Client: A lysine on one of the target's helices sits among several side chains of my nanobody. The target is a cold shock domain-containing protein from a Microbacteriaceae bacterium.

Target: MPTGHVKFFDNVKGFGFVQSDEGTEAFLHVSNLPDGTTDIKPGTRIEYSIVDSKRGAQVMTMRIIEVPESLEKKQRANARMKNEDLVILVEGLISALDKIRPGIEHGRLPEGASAEKLARLLRTLADQLHS

Starting nanobody: QVQLVQSGGGLVQAGGSLRLSCAASVRIDNLLSMGWYRQAPGKQRELVADIYAVRVIYYADSGKGRFTISRDNAKNTVYLQMNRLKPEDTAVYYCHALTPEPINDGAWGQGTQVTVSS

Predicted complex (target, then binder):
């Protein structure tokens, strides 16, 4: 069975296209998505079958092999923390930023591992706020 | 001021497991994070895993699914469980804590050698 990826999908109109690893395209209708799936993101890797139709190749059956890494990362990053853990994260970041503040106008910022980790924690908080 | 004492590490065959420990001289609740860096010869130091609060955990892709970080607040200790080790995991592993004074580079453990033979 061919493998490929979703090229695009319009969840309002209920259709899109897939592209095989060989570069051929096929039409994808929402009715042929796996059970419990009403939308599918571009870049999703799939294994599928096709039938020939009046309008060209069309997906008949499919299964998802792999979701795009960016979607997978976004879903994990958007998982809601417990409120008590989120408060601890926020309180720690407020304290850390307050300790950085006095040096900013002199060009003094965290470096090395502290900078890397602090930046990662700030991005984690951002993902909690906008999901 | 924060002292980190590492233990664990050593020589293991590929496919084996090791657990690294890092004990802090202060309550780990008072630190922003604790985690592990590693540095192979001729390579830049890289963050392998980090834990902030009980459930905010980071893993580098190179160890995802094989490495597990955990903390024991009663012992002021963080653990890195490394399973299905590969020769490319060979490195000096350093425990690191992000302290509430983040302008400094935090606190570092003394380093421990992990060697994975094929």
């Amino acid at each position: 069975m061919p493998t490929g990826h979703v090229k695009f999908f319009d969840n309002v109109k209920g259709f899109g296209f897939v592209q095989s690893d060989e570069g051929t395209e096929a039409f994808l209708h929402v009715s042929n998505l796996p059970d419990g799936t009403t939308d599918i993101k571009p870049g999703t890797r799939i294994e599928y079958s096709i039938v020939d139709s009046k309008r060209g190749a069309q997906v008949m059956t499919m299964r998802i092999i792999e979701v795009p890494e960016s979607l997978e990362k976004k879903q994990r990053a958007n998982a809601r923390m417990k409120n008590e853990d989120l408060v601890i994260l926020v309180e720690g970041l407020i304290s850390a930023l307050d300790k950085i503040r006095p040096g900013i106008e002199h060009g003094r910022l965290p470096e090395g591992a502290s900078a890397e980790k602090l930046a990662r924690l700030l991005r984690t908080l951002a993902d909690q706020l906008h999901s | 001021q924060v002292q980190l004492v590492q233990s664990g590490g050593g020589l293991v065959q590929a496919g084996g497991s090791l657990r690294l420990s890092c004990a802090a001289s202060v309550r780990i609740d008072n630190l922003l994070s604790m985690g592990w860096y590693r540095q192979a010869p001729g390579k830049q130091r890289e963050l392998v895993a980090d834990i902030y609060a009980v459930r905010v955990i980071y893993y580098a892709d190179s160890g995802k699914g094989r490495f597990t970080i955990s903390r024991d607040n009663a012992k002021n200790t963080v653990y890195l469980q490394m399973n299905r080790l590969k020769p490319e995991d060979t490195a000096v592993y350093y425990c690191h804590a992000l302290t509430p004074e983040p302008i400094n580079d935090g606190a570092w453990g003394q380093g421990t050698q992990v060697t994975v033979s094929s």

Consultant: That is Lys117, numbering sequentially along each chain. Every structure and binding effect here is computed, with no binder made or measured.

Client: The first trial swaps the binder's tyrosine 58 to serine. It would impair recognition. True?

Consultant: True, as predicted. In CDR2, Tyr58 lies against the target's Arg120. Serine forms a hydrogen bond there, apparently a poor trade for a broad ring.

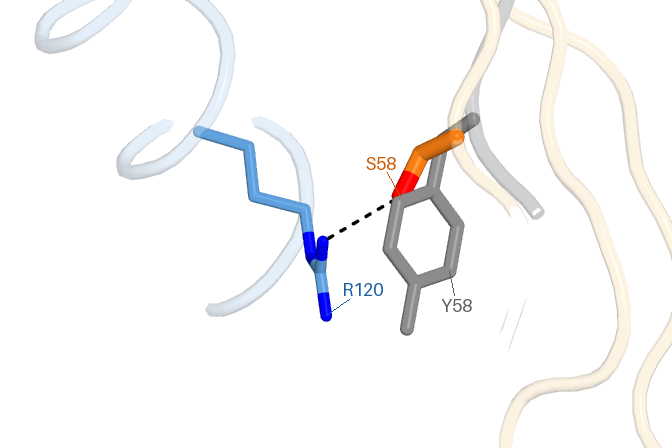
Tyrosine 58 to serine beside Arg120, with the old side chain gray, the new one orange and target residues blue. Throughout, dashed lines are the polar contacts of just the one model drawn; the discussion ignores those that don't recur across predictions.

Client: Is tyrosine 58 to glutamate expected to increase affinity?

Consultant: No; a decrease is expected. Glutamate forms a salt bridge with Arg120, as does the binder's Asp50, yet ring packing seems worth more than charge pairing here.

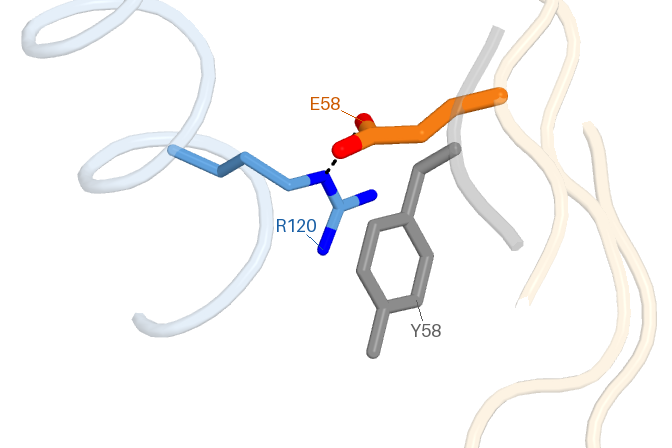
Tyrosine 58 to glutamate beside Arg120.

Client: Would glutamate 101 to glycine, proline 102 to phenylalanine and glycine 106 to leucine disrupt binding?

Consultant: Yes, severely: no reliable complex is predicted. In CDR3, Glu101 grazed the target's Lys99, Pro102 rested on Ala96 and Ile100, and Gly106's backbone bonded to Ser114. The loop may change shape, but no swap can be singled out.

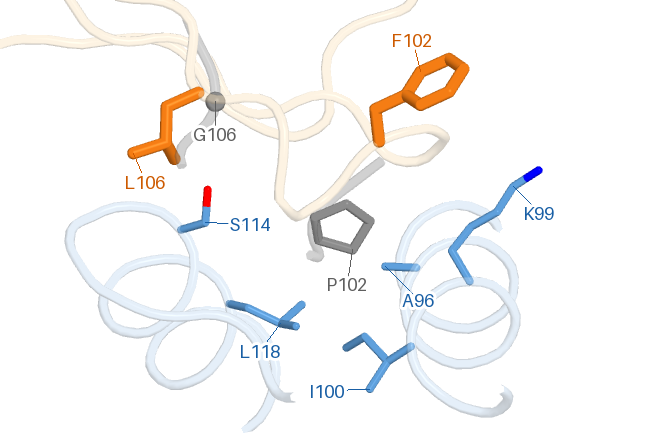
Proline 102 to phenylalanine and glycine 106 to leucine, overlaid on the earlier pose near Ala96, Ile100 and Ser114.

Client: Do serine 33 to arginine, tyrosine 58 to histidine and proline 102 to leucine compromise recognition?

Consultant: Yes, badly, in the prediction, which finds no dependable pose. Ser33 in CDR1 hydrogen-bonded to Lys117, which arginine might repel, but the residues facing Arg120 and Ala96 change too.

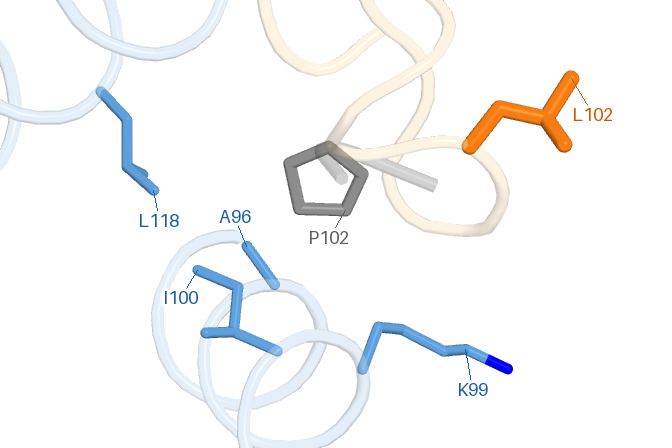
Proline 102 to leucine, overlaid on the earlier pose near Ala96 and Ile100.

Client: Glycine 35 to alanine, asparagine 104 to arginine and aspartate 105 to tyrosine would impair recognition. True?

Consultant: True, with a large predicted loss. Ala35 touches Lys117 more fully, and Arg104 trades a backbone bond to Ser114 for a salt bridge with the target's Glu111. Tyr105 bonds to Ser114, where aspartate also reached Ala113. Asp50 loses its salt bridge to Lys117, which may outweigh the gains.

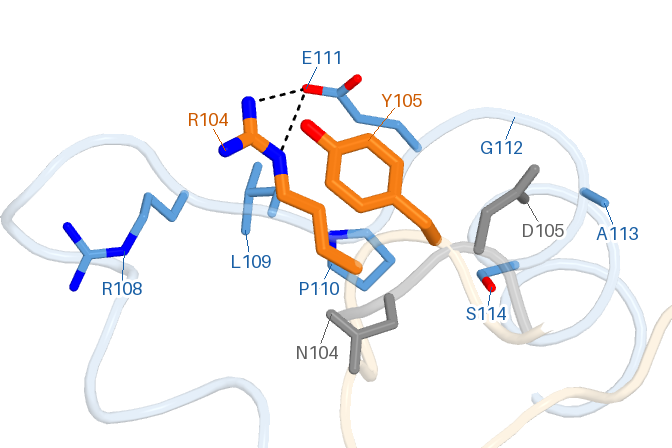
Asparagine 104 to arginine and aspartate 105 to tyrosine near Glu111, Ala113 and Ser114.

Client: Is histidine 96 to methionine expected to increase affinity?

Consultant: No; a decrease is expected. This CDR3 position keeps its packing on Ala113 and Lys117 and its backbone bond. The side-chain hydrogen bond to Lys117 goes, probably explaining the loss.

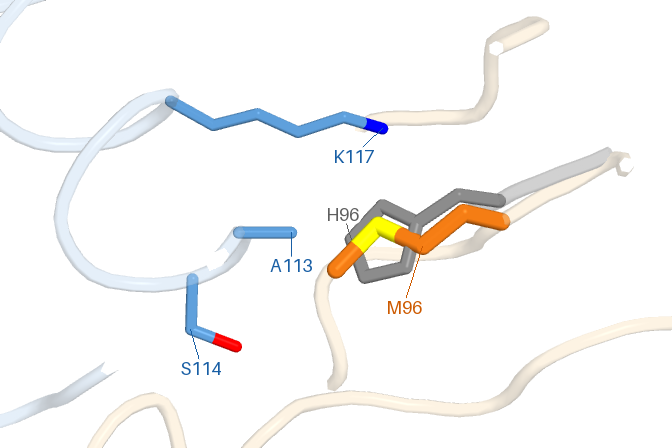
Histidine 96 to methionine beside Ala113 and Lys117.

Client: Would arginine 55 to glutamate disrupt binding?

Consultant: No, predicted binding looks about the same, so Arg55 stays in CDR2. It pairs with the target's Asp85 but sits near positive Lys82. Glutamate merely touches Asp85, and losing both attraction and repulsion may even out.

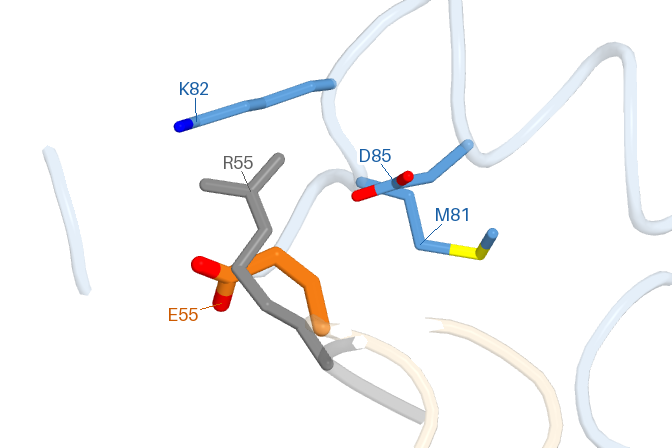
Arginine 55 to glutamate near Lys82 and Asp85.

Client: Does aspartate 50 to tyrosine compromise recognition?

Consultant: Yes, heavily, with no convincing complex predicted. A bulky neutral ring in CDR2 cannot replace the salt bridge to Lys117, and may crowd the lysine.

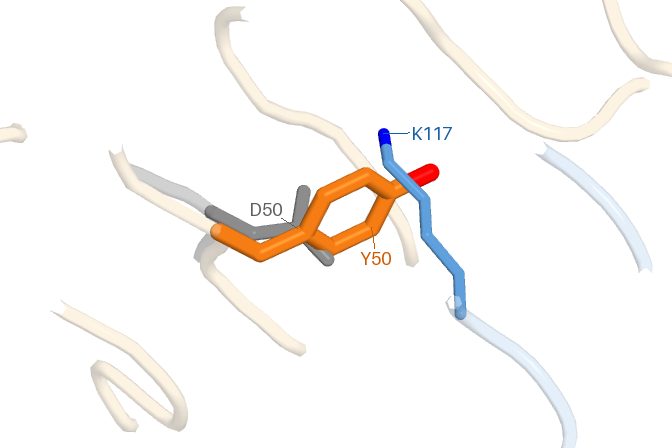
Aspartate 50 to tyrosine, overlaid on the earlier pose beside Lys117.

Client: Histidine 96 to glutamine would impair recognition. True?

Consultant: True, and the predicted damage is large, leaving the pose uncertain. Glutamine can hydrogen-bond, so polarity alone seems insufficient. Histidine's ring may supply both fit and bonding geometry against Ala113 and Lys117.

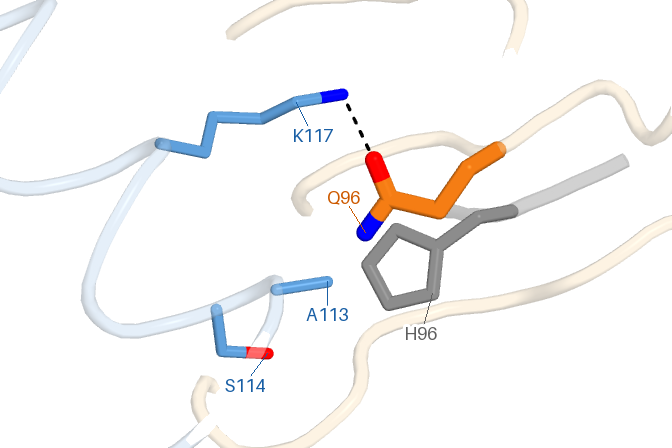
Histidine 96 to glutamine beside Ala113 and Lys117.

Client: Is tyrosine 52 to phenylalanine expected to increase affinity?

Consultant: Yes, an increase is expected, making this the best design so far. The CDR2 ring loses its hydrogen bond to the target's Ile88 backbone, keeps Leu89 and Leu121, and reaches Gly92. This greasy patch may suit a ring without a hydroxyl. The binder's Leu98 also gains contact with Leu118. Phe52 carries forward.

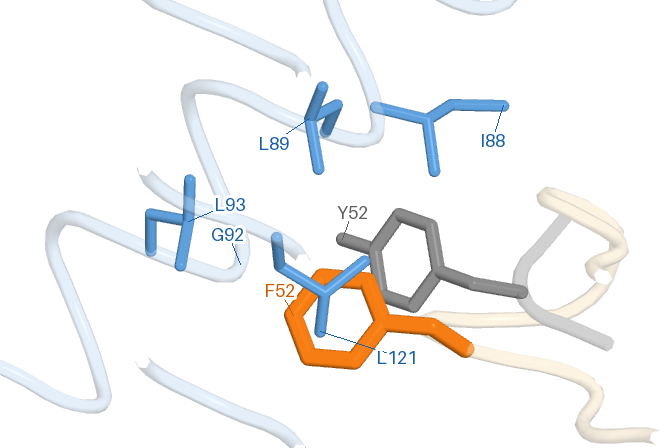
Tyrosine 52 to phenylalanine among Ile88, Leu89, Gly92 and Leu121.

Client: Would serine 33 to tyrosine disrupt binding?

Consultant: Yes, drastically; no trustworthy pose is predicted. Serine hydrogen-bonded to Lys117, and there may be room only for a small side chain, which would also fit the arginine result.

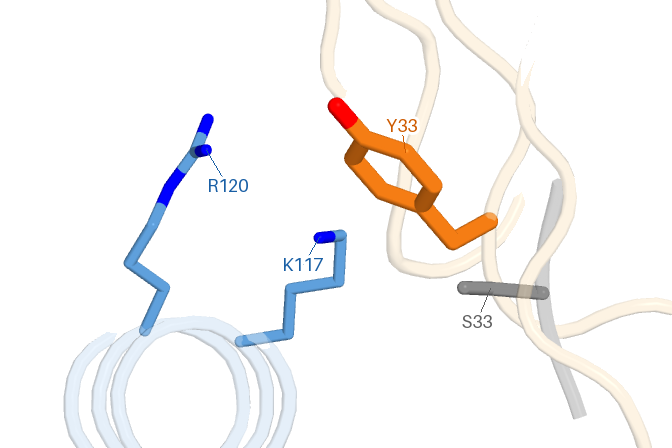
Serine 33 to tyrosine near Lys117 and Arg120.

Client: Do phenylalanine 52 to leucine, tyrosine 58 to serine and isoleucine 103 to leucine compromise recognition?

Consultant: Yes, the predicted loss is large. Leu52 leaves Leu89 and Gly92 for Arg120, keeping Leu121. Ser58 again trades packing for a hydrogen bond. In CDR3, Leu103 retains the target's Leu109 and Pro110 but misses Arg108. The Asp50 bridge to Lys117 also breaks. Only Ser58 is separately shown to be unfavorable.

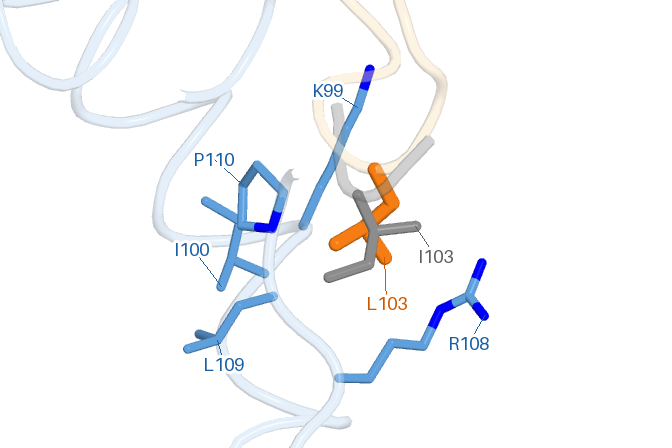
Isoleucine 103 to leucine near Arg108, Leu109 and Pro110.

Client: Arginine 55 to asparagine, leucine 98 to alanine and proline 100 to lysine would impair recognition. True?

Consultant: True, as modelled. Asn55 replaces salt bridges to the target's Glu84 and Asp85 with a hydrogen bond to Asp85. In CDR3, Ala98 keeps Ser114 but loses Leu118, while Lys100, like proline, hardly meets the target. Ser33 also loses its bond to Lys117. Any of these losses could contribute.

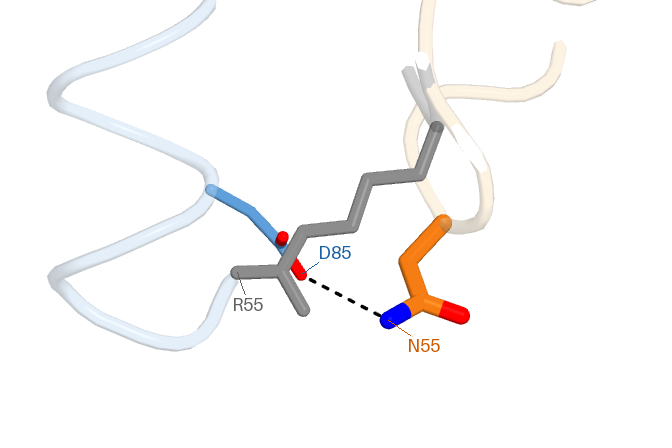
Arginine 55 to asparagine beside Asp85, with the old binder overlaid on the new pose.

Client: Are arginine 55 to lysine, leucine 98 to isoleucine and glycine 106 to leucine expected to increase affinity?

Consultant: No; a large decrease is expected, without a credible pose. Arg55 paired with the target's acids, Leu98 covered Ser114 and Leu118, and Gly106 skimmed Ser114. Leu106 features in another heavy loss, so crowding there is plausible but unproven.

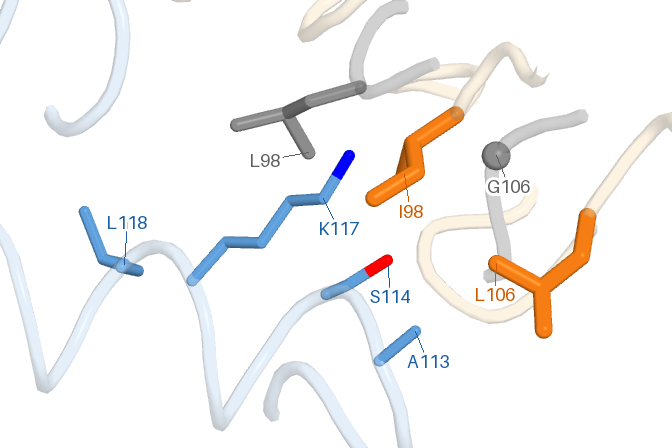
Leucine 98 to isoleucine and glycine 106 to leucine near Ser114, Lys117 and Leu118.

Client: Would phenylalanine 52 to tyrosine, leucine 98 to glutamate and asparagine 104 to isoleucine disrupt binding?

Consultant: Yes, severely, with no settled complex predicted. Tyr52 allowed a pose originally, so it is unlikely to be the whole cause. Glutamate would put a charge against greasy Leu118, and isoleucine might disturb the backbone bond Asn104 made to Ser114.

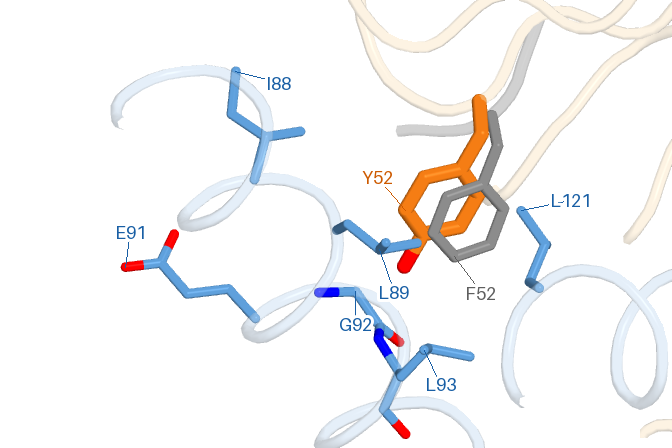
Phenylalanine 52 to tyrosine, overlaid on the earlier pose near Leu89, Gly92 and Leu121.

Client: Do valine 56 to alanine, proline 102 to glutamine and aspartate 105 to histidine compromise recognition?

Consultant: No, predicted recognition improves, and all carry forward into the best design so far. Ala56 in CDR2 gives up the target's Met81 and Leu89. Gln102 leaves Ala96, Lys99 and Ile100, just brushing Ser114. His105 bonds through its backbone to Ser114, replacing contacts with Gly112 and Ala113. These contacts don't explain the gain, but the pose shifts: the binder's Leu32 settles on Gly92 and Leu121, and Phe52 moves from Leu89 to Arg120. That overall fit may be responsible.

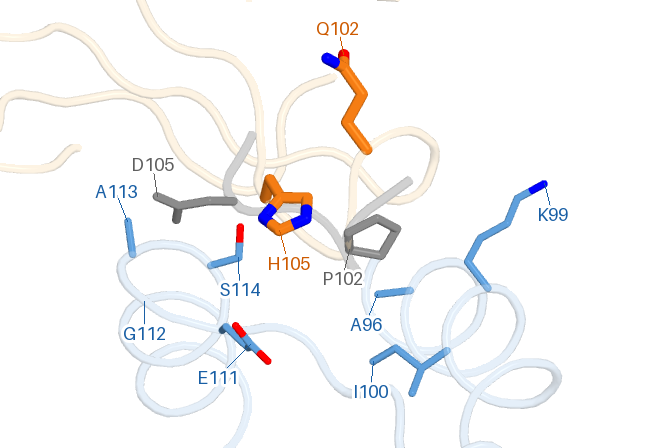
Proline 102 to glutamine and aspartate 105 to histidine near Ala96, Ile100, Ala113 and Ser114.

Client: Isoleucine 103 to tyrosine would impair recognition. True?

Consultant: True, by a large predicted margin. Ile103 now rests on the target's Ala96, Lys99 and Ile100. Tyrosine loses Ala96 but adds Pro110 and hydrogen bonds to Lys99 and Ser114. Those contacts leave the loss unexplained, though the ring may fit awkwardly.

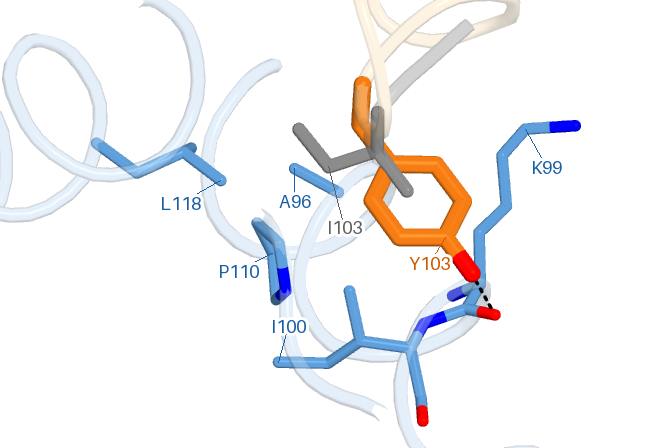
Isoleucine 103 to tyrosine among Ala96, Lys99, Ile100 and Pro110.

Client: Which design is best overall?

Consultant: The one carrying Phe52, Ala56, Gln102 and His105. It is predicted to bind better than the start, with moderate confidence in its interface.

Final nanobody: QVQLVQSGGGLVQAGGSLRLSCAASVRIDNLLSMGWYRQAPGKQRELVADIFAVRAIYYADSGKGRFTISRDNAKNTVYLQMNRLKPEDTAVYYCHALTPEQINHGAWGQGTQVTVSS

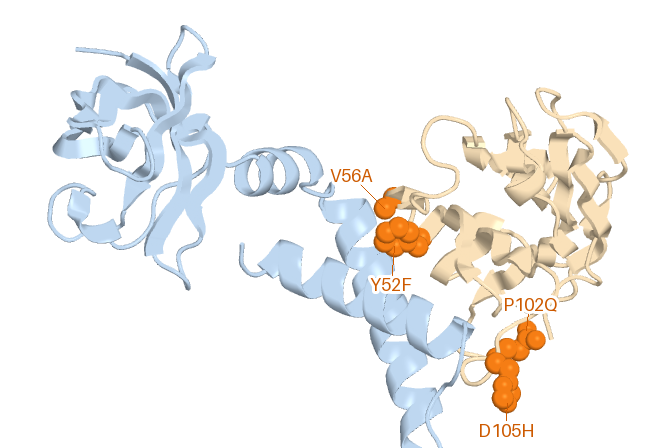
The final complex, target pale blue and binder pale orange, with changed side chains as orange spheres.

Client: What does this target want from a binder?

Consultant: The predictions favor surrounding its Lys117 with the binder's small polar Ser33, acidic Asp50 and hydrogen-bonding His96 ring. They favor phenylalanine at 52 by Leu121, tyrosine at 58 against Arg120, and compact, greasy Ile103 by Ala96 and Ile100. Leu98 against Leu118 and CDR3 backbone bonds to Ser114 also look useful, though no swap isolates them. Position 55 tolerates either charge.

They argue against bulky rings at 33, 50 and 103, flexible replacements for His96, and trading Tyr58's packing for a hydrogen bond or salt bridge.